# Mutating a minibinder against a Deinococcus VapC toxin

The target is a VapC family toxin from a Deinococcus type II toxin-antitoxin system, possibly a single domain of it.

Target sequence: MIIALDTNILVDLWAATPQGQLNSSALSRLAASGHGFVVCGVVYAELHAVPTITKVALDQALLQMLISVDSSSTLKMWEETGRVHALICQRRRSAGAVSNRRPLADHLIGAHALCRTDALLTHNARDFSDFTTLNIICI

Starting design: SAEEHRKALIKSALKLALVKRGVKSEEDKEKFIKMVMKEAFGLTEEETEKLTNEIMEELRKAKQ

Backbone model:
């Protein structure tokens, strides 16, 4: 399979936390099973905000981990992003318009994983539940 | 700290690279790790030796 990585999979890995150890084990097991890894353009952009990271260090880490960057976007990805965005806006109106931040970035990550990959690896399966046919590997 | 994050980034990248490339022997693992630390991440000889020892010890513990 080609597995899209959510941003926090790599962030927690590089923060040297207990969650990072679990992520390291999961990535190693998936790699040993012959699976490939990809990050979409949104995830790549978000990874630049990791404390103290440089473009050089980020690109070298991704290269050595054999994680490709897929910055491609298609009309189908934007359509899926919009569909999920509309569902969330509708739920907010039905709940009395309670103001919550709507992270469009998560919609793009989910749409990319659905349209261009075989699965999404994430800590937060609930954040992607509106992508009902998306194969979610939650860890 | 900034140094802890940098070490964690380098360690995680090299551990996964060893798995993906199928490096088996301890000697080959050390050789690969040291080469990438110096050439890709620009670590000094002293930094390379210290961090390599940390990685190899962590890999041995994971086998237990």
């Amino acid at each position: 399979m080609i597995i899209a990585l959510d941003t926090n999979i790599l962030v927690d890995l590089w923060a040297a936390t207990p969650q990072g150890q679990l992520n390291s084990s999961a990535l190693s097991r998936l790699a040993a099973s012959g699976h490939g890894f990809v990050v979409c353009g949104v995830v790549y952009a978000e990874l630049h905000a990791v404390p103290t990271i440089t473009k050089v260090a980020l690109d070298q880490a991704l290269l050595q981990m054999l994680i490709s960057v897929d910055s491609s976007s298609t009309l189908k990805m934007w359509e899926e992003t919009g569909r999920v965005h509309a569902l969330i806006c509708q739920r907010r109106r039905s709940a009395g318009a309670v103001s919550n931040r709507r992270p469009l970035a998560d919609h793009l990550i989910g749409a990319h994983a659905l349209c261009r990959t075989d699965a999404l690896l994430t800590h937060n399966a609930r954040d992607f539940s509106d992508f009902t046919t998306l194969n979610i590997i939650c860890i | 700290s900034a140094e802890e994050h940098r070490k964690a980034l380098i360690k995680s990248a090299l551990k996964l690279a060893l798995v993906k490339r199928g490096v088996k022997s301890e000697e080959d693992k050390e050789k690969f790790i040291k080469m990438v630390m110096k050439e890709a991440f620009g670590l000094t000889e002293e930094e390379t030796e210290k961090l390599t020892n940390e990685i190899m010890e962590e890999l041995r513990k994971a086998k237990q």

All structures and effects on binding here are computed, not measured. The binder is a helical protein of 64 residues, and at the outset the model cannot place it reliably on the target. Each design is made from, and compared with, the best one so far, called the template. Mutations are always in the binder.

## 1. K20Q

K20Q is expected to improve binding. The binder now settles on the target, with Q20 in helix 1 resting against target A31 and L66 and hydrogen bonding to the backbone of M65. A neutral amide probably suits this largely nonpolar patch better than a charged lysine. This design becomes the template.

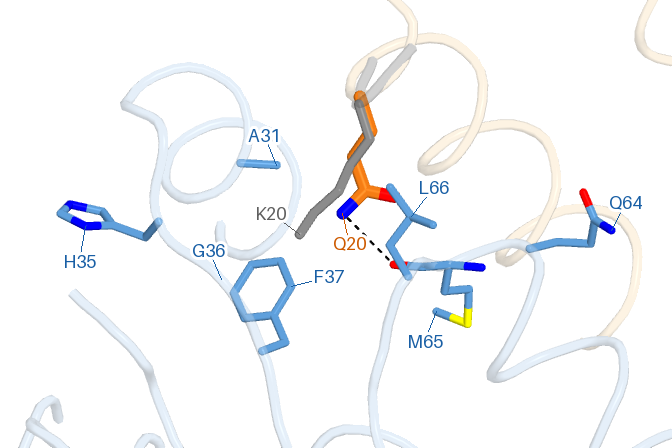
K20Q near target A31, F37, M65 and L66, with the old side chain gray, the new one orange and target residues blue. Each close-up shows one of several predicted models, with close polar atoms joined by dashes; the text goes by what most predictions agree on, which may be fewer bonds.

## 2. H5R

Mutation: H5R | predicted binding: greatly weakened relative to the template. H5, early in helix 1, lies against target A15 and P51; with arginine, the binder has no dependable placement. The longer, charged side chain may fit poorly among its present neighbours.

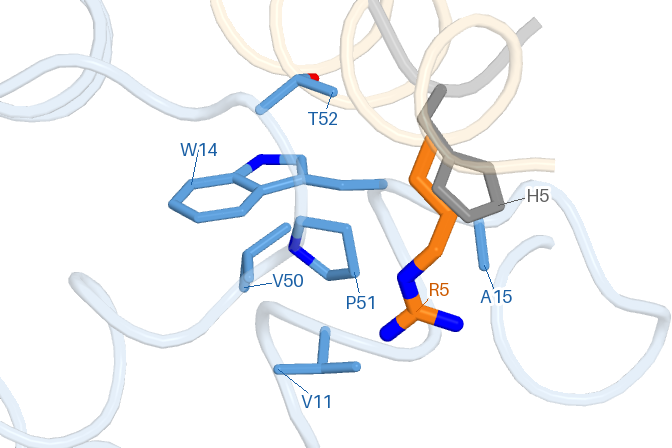
H5R beside target W14, A15, V50, P51 and T52.

## 3. H5E and Q20K

With H5E and Q20K, binding drops sharply, per the model, and the binder's position becomes uncertain. H5E puts an acid where histidine meets target A15 and P51, while Q20K removes the amide that bonds to the target M65 backbone. Undoing the first mutation could be enough to explain the loss, so the effect of E5 is unknown.

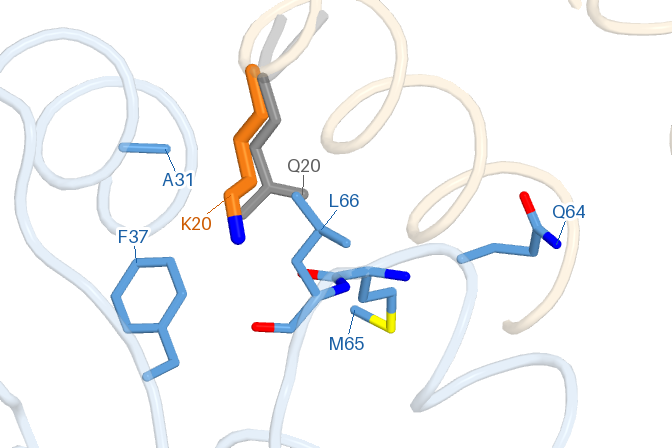
Q20K overlaid on the template's pose, near target A31, F37, M65 and L66.

## 4. A8L, L9M and R21M

In the presence of A8L, L9M and R21M, modelled binding appears much diminished. In the template, A8 touches target W14 and A16, L9 sits among target W14, I53 and A61, and R21 hydrogen bonds to the target Q64 backbone. The variant finds no clear binding mode. Crowding at position 8 or loss of the arginine's bond could be responsible, but neither is tested alone.

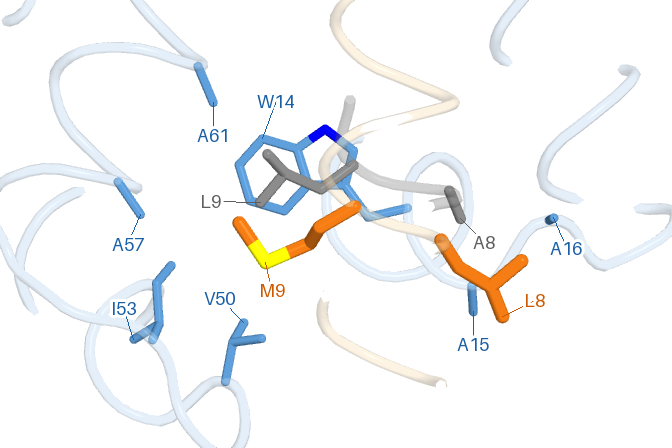
L9M and A8L near target W14, A16, I53 and A61.

## 5. A40P

A40P is expected to weaken binding severely. A40 in helix 2 contacts target Q60, and with proline the model no longer docks the binder reliably. Proline lacks the backbone NH used in helical hydrogen bonds, so it may distort this part of the helix.

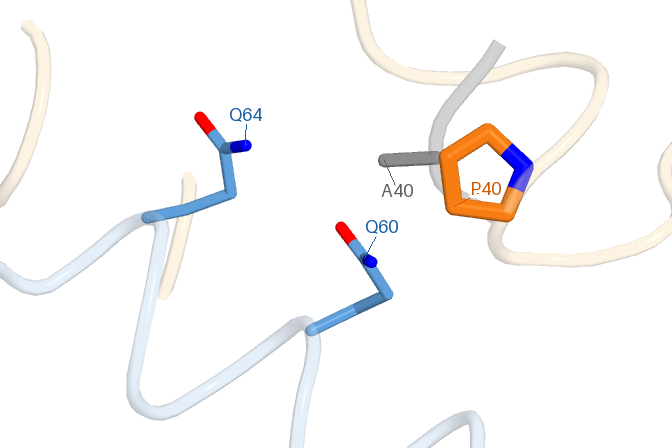
A40P overlaid on the template's pose, beside target Q60 and Q64.

## 6. H5R and L9M

Mutations: H5R and L9M | predicted binding: improved relative to the template. Where H5 meets target A15 and P51, R5 lies against W14, V50 and P51 and hydrogen bonds to the P51 backbone. M9 keeps leucine's contacts with target W14 and I53 but trades A61 for A57. Elsewhere, binder L16, V19 and F41 gain target F37, A31 and Q64, respectively, while binder A13 loses target A61 and Q20 loses target A31.

H5R alone fares badly in design 2, so its value depends on position 9. Flexible, unbranched methionine may make room for arginine around target W14. Both mutations carry forward.

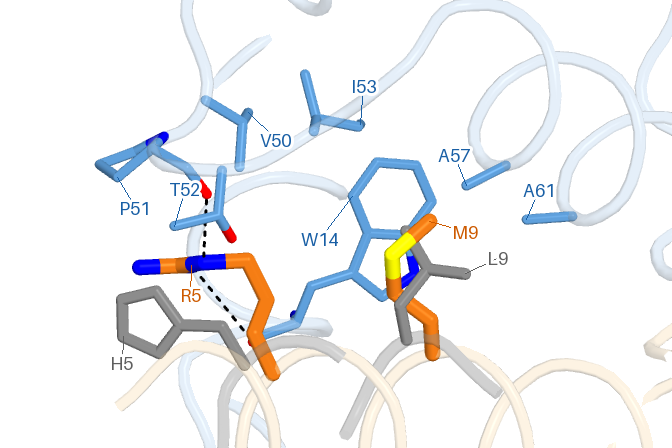
L9M and H5R among target W14, V50, P51, I53 and A57.

## 7. Q20S

With Q20S, binding falls steeply, per the model. Q20 bonds to the target M65 backbone and touches L66, whereas the serine variant has no settled position. Serine is also polar but is probably too short to span the gap.

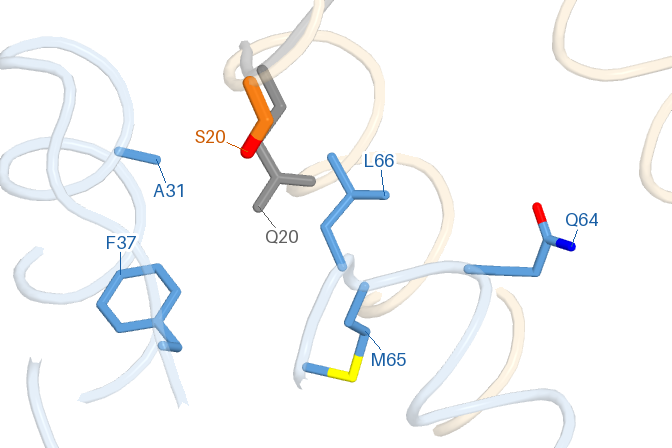
Q20S near target A31, F37, M65 and L66.

## 8. M9L and A17H

In the presence of M9L and A17H, predicted binding appears greatly reduced. M9 contacts target W14, I53 and A57, and A17 only grazes target Q64; the variant cannot be placed with confidence. M9L recreates the unfavorable R5 and L9 pairing of design 2, though a bulky histidine at 17 may also contribute.

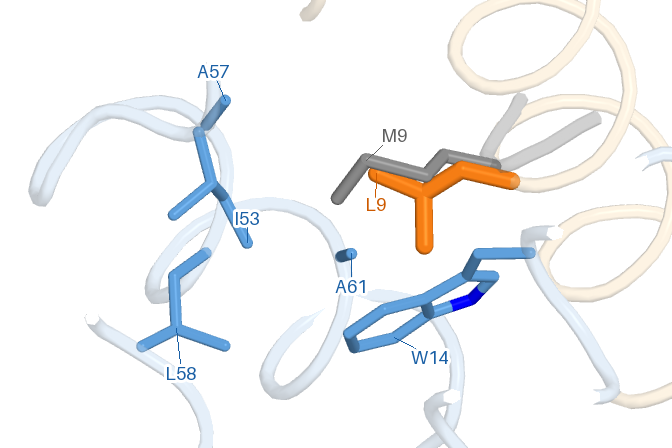
M9L overlaid on the template's pose, near target W14, I53, A57 and A61.

## 9. L16M and F41S

L16M with F41S is expected to weaken binding substantially. L16 nestles against the hydrophobic target residues L27, F37 and M65, and F41 in helix 2 lies on target Q60 and Q64. No reliable complex emerges after the change. Losing the aromatic surface is a plausible cause, but its effect cannot be separated from that of L16M.

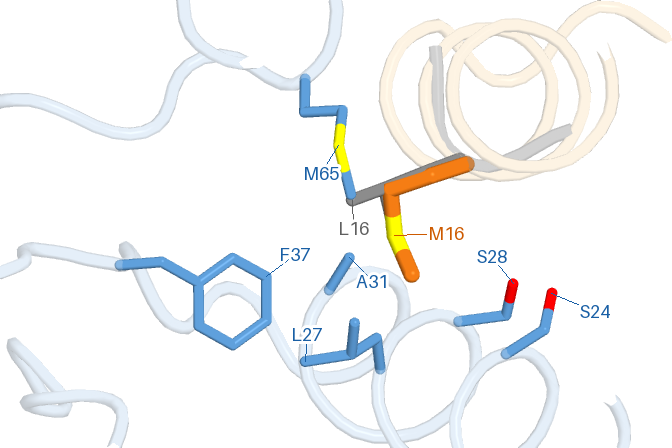
L16M overlaid on the template's pose, near target L27, F37 and M65.

## 10. L18I, E39A and I55V

Mutations: L18I, E39A and I55V | predicted binding: far weaker than the template's. These positions, one in each helix, make no consistent contact with the target, yet the binder loses its defined placement. The contacts do not explain this result.

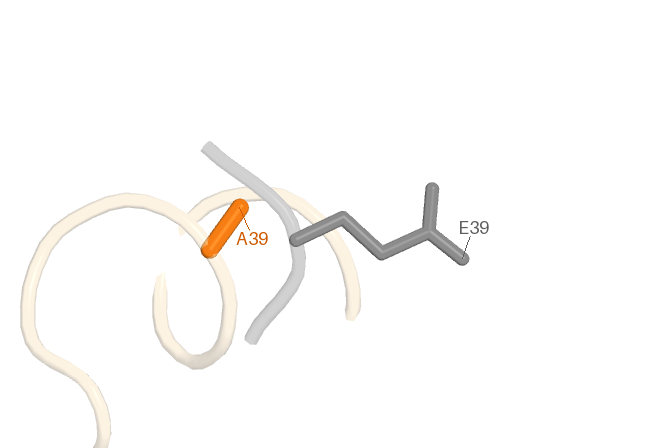
E39A overlaid on the template's pose, with no target residue close enough to draw.

## 11. S12E and A17D

With S12E and A17D, computed binding drops heavily, and the docking becomes uncertain. S12 touches target L13 and hydrogen bonds to W14, while A17 brushes target Q64. Both mutations replace a small side chain with a larger, acidic one, which may be costly to bury against the target.

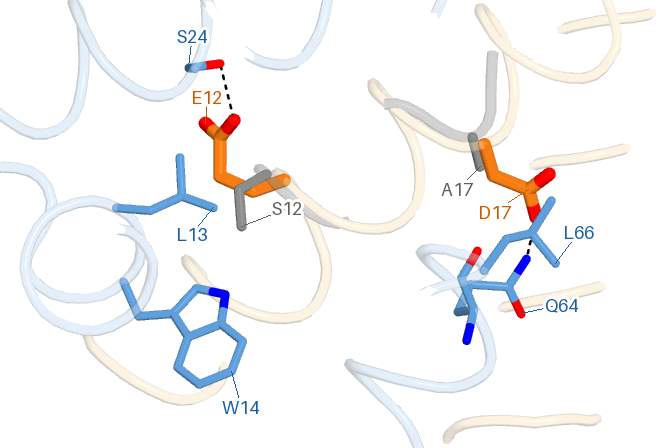
S12E and A17D near target L13, W14, S24, Q64 and L66.

## 12. A2W, R5L and L16Y

In the presence of A2W, R5L and L16Y, modelled binding appears far weaker, with no convincing placement. In the template, A2 touches target T52, R5 bonds to the target P51 backbone, and L16 meets target L27, F37 and M65. Leucine cannot make the arginine's side-chain bond, and either aromatic ring may be too large for its site.

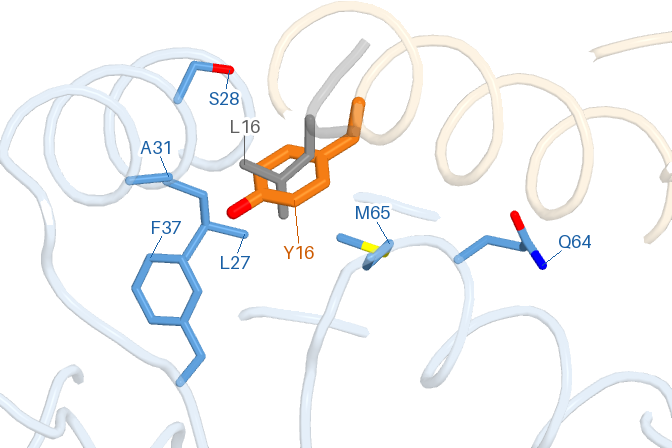
L16Y near target L27, A31, F37 and M65.

## 13. M37A, I55V and K61A

M37A, I55V and K61A are expected to leave binding about as it is. These positions in helices 2 and 3 have no lasting target contact before or after, which is consistent with their tolerating smaller side chains. The template stays unchanged.

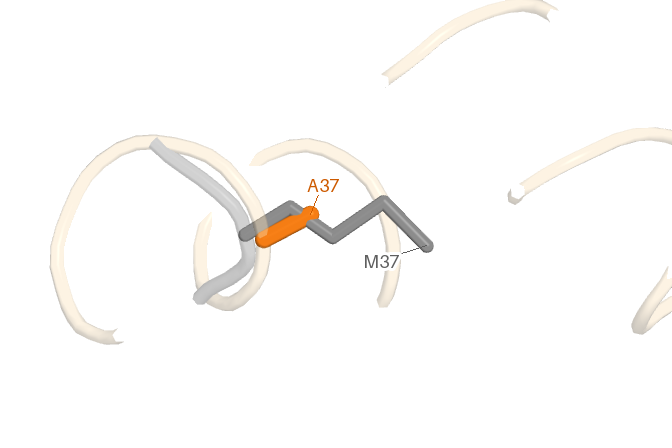
M37A, with no target residue near enough to show.

## 14. L14A, A17G and K29A

Mutations: L14A, A17G and K29A | predicted binding: improved relative to the template. Binder positions 14 and 29 still make no regular target contact, and G17, like alanine, only skims target Q64.

The changes appear elsewhere. Binder Q20 gains target A31 and F37, and R21 bonds to the target Q64 backbone, while binder A13 and F41 lose target M65 and Q64, respectively. Smaller side chains may let helix 1 sit differently, though no single mutation can take the credit. All three carry forward.

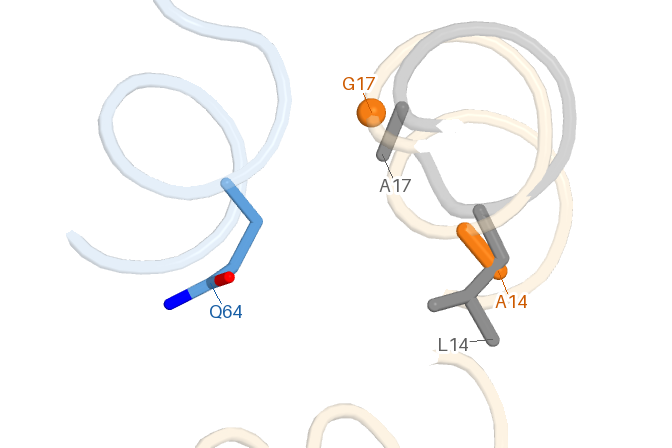
A17G and L14A, shown with target Q64.

## 15. M37A

With M37A alone, binding rises, per the model. Neither side chain at this helix 2 position steadily engages the target, but binder R5 gains a hydrogen bond to target T52. The effect seems indirect. The same mutation is part of the neutral design 13, so its benefit may depend on the surrounding sequence. It joins the template.

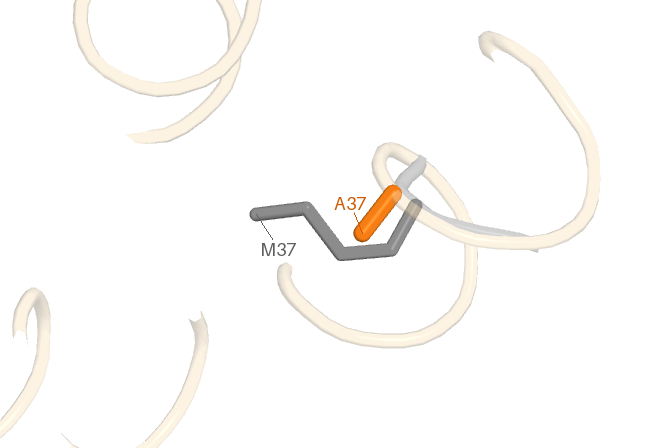
M37A, with no target residue within drawing range.

## 16. A40T

In the presence of A40T, predicted binding appears diminished. A40 touches target Q60 and Q64, whereas T40 keeps only Q60. Binder R21 gains a hydrogen bond to target Q64, which evidently does not compensate. Branched threonine may fit this close contact, or the helix itself, less well than alanine.

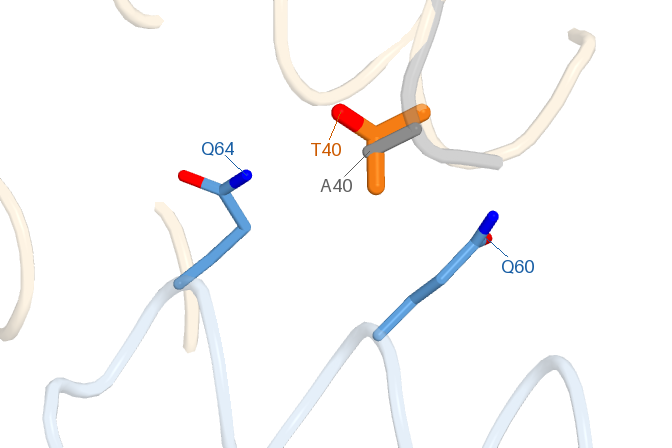
A40T beside target Q60 and Q64.

## 17. Q20I

Q20I is expected to weaken binding. Isoleucine rests on target M65 and L66 but gives up glutamine's contacts with A31 and F37 and its bond to the M65 backbone. Binder A40 also loses target Q64. Together with the lysine and serine variants, this suggests that the site favors a neutral hydrogen bond donor with enough reach.

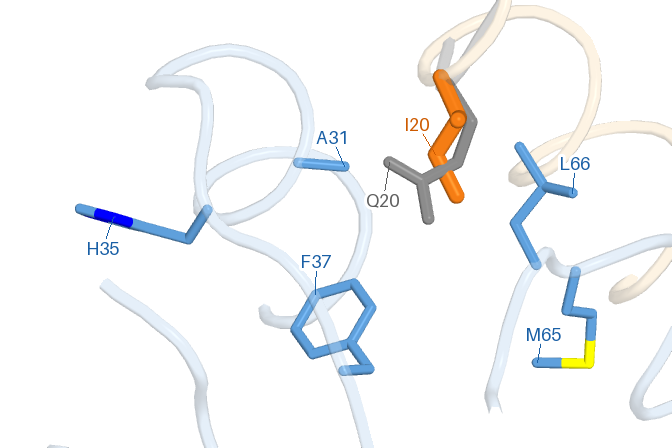
Q20I near target A31, F37, M65 and L66.

## 18. R5K, M9I and L16T

Mutations: R5K, M9I and L16T | predicted binding: greatly weakened relative to the template. K5 loses arginine's hydrogen bonds to target P51 and T52 and only grazes W14, A15 and P51. I9 keeps target W14 but loses I53 and A57, and T16 keeps target M65 but loses L27 and F37. Contacts thin out at all three sites, probably because each new side chain has less reach.

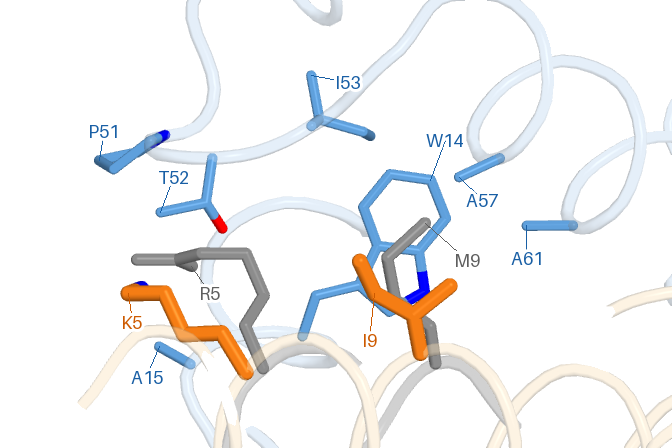
R5K and M9I near target W14, P51, T52, I53 and A57.

## The final design

Design 15 is the best overall, with a confidently modelled interface and predicted binding far better than at the start. It carries H5R, L9M, L14A, A17G, Q at position 20 from K20Q, K29A and M37A.

Final sequence: SAEERRKAMIKSAAKLGLVQRGVKSEEDAEKFIKMVAKEAFGLTEEETEKLTNEIMEELRKAKQ

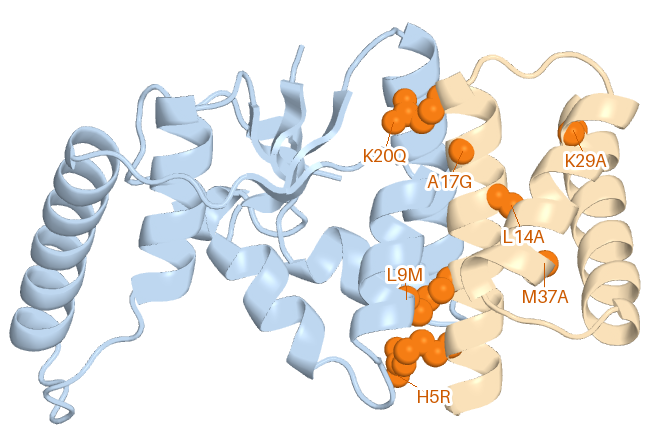
The final complex, with the target pale blue, the binder pale orange and side chains that differ from the start as orange spheres.

## What this target wants from a binder

The predictions favor a helix 1 anchored by hydrogen bonds at both ends, with hydrophobic packing between them. At one end, arginine at 5 bonds to the target P51 backbone and T52, and is favored only alongside methionine at 9, which covers target W14, I53 and A57. In the middle, small A8 and S12 meet target W14, and leucine at 16 fills the patch at target L27, F37 and M65. At the other end, V19 meets target A31 and A32, while Q20 and R21 bond to the target backbone at M65 and Q64, respectively. Helix 2 adds V36, a small A40 and an aromatic F41 along the target helix bearing Q60 and Q64.

The predictions disfavor lysine, serine or isoleucine at 20, proline or threonine at 40, and R5 paired with L9. Acids at 12 and 17, added bulk at 2, 8 or 17, and replacements for L16 also look risky, though they are seen only in combinations. Trimming side chains outside the interface can raise, preserve or lower predicted binding, so each such change needs checking in its own sequence context.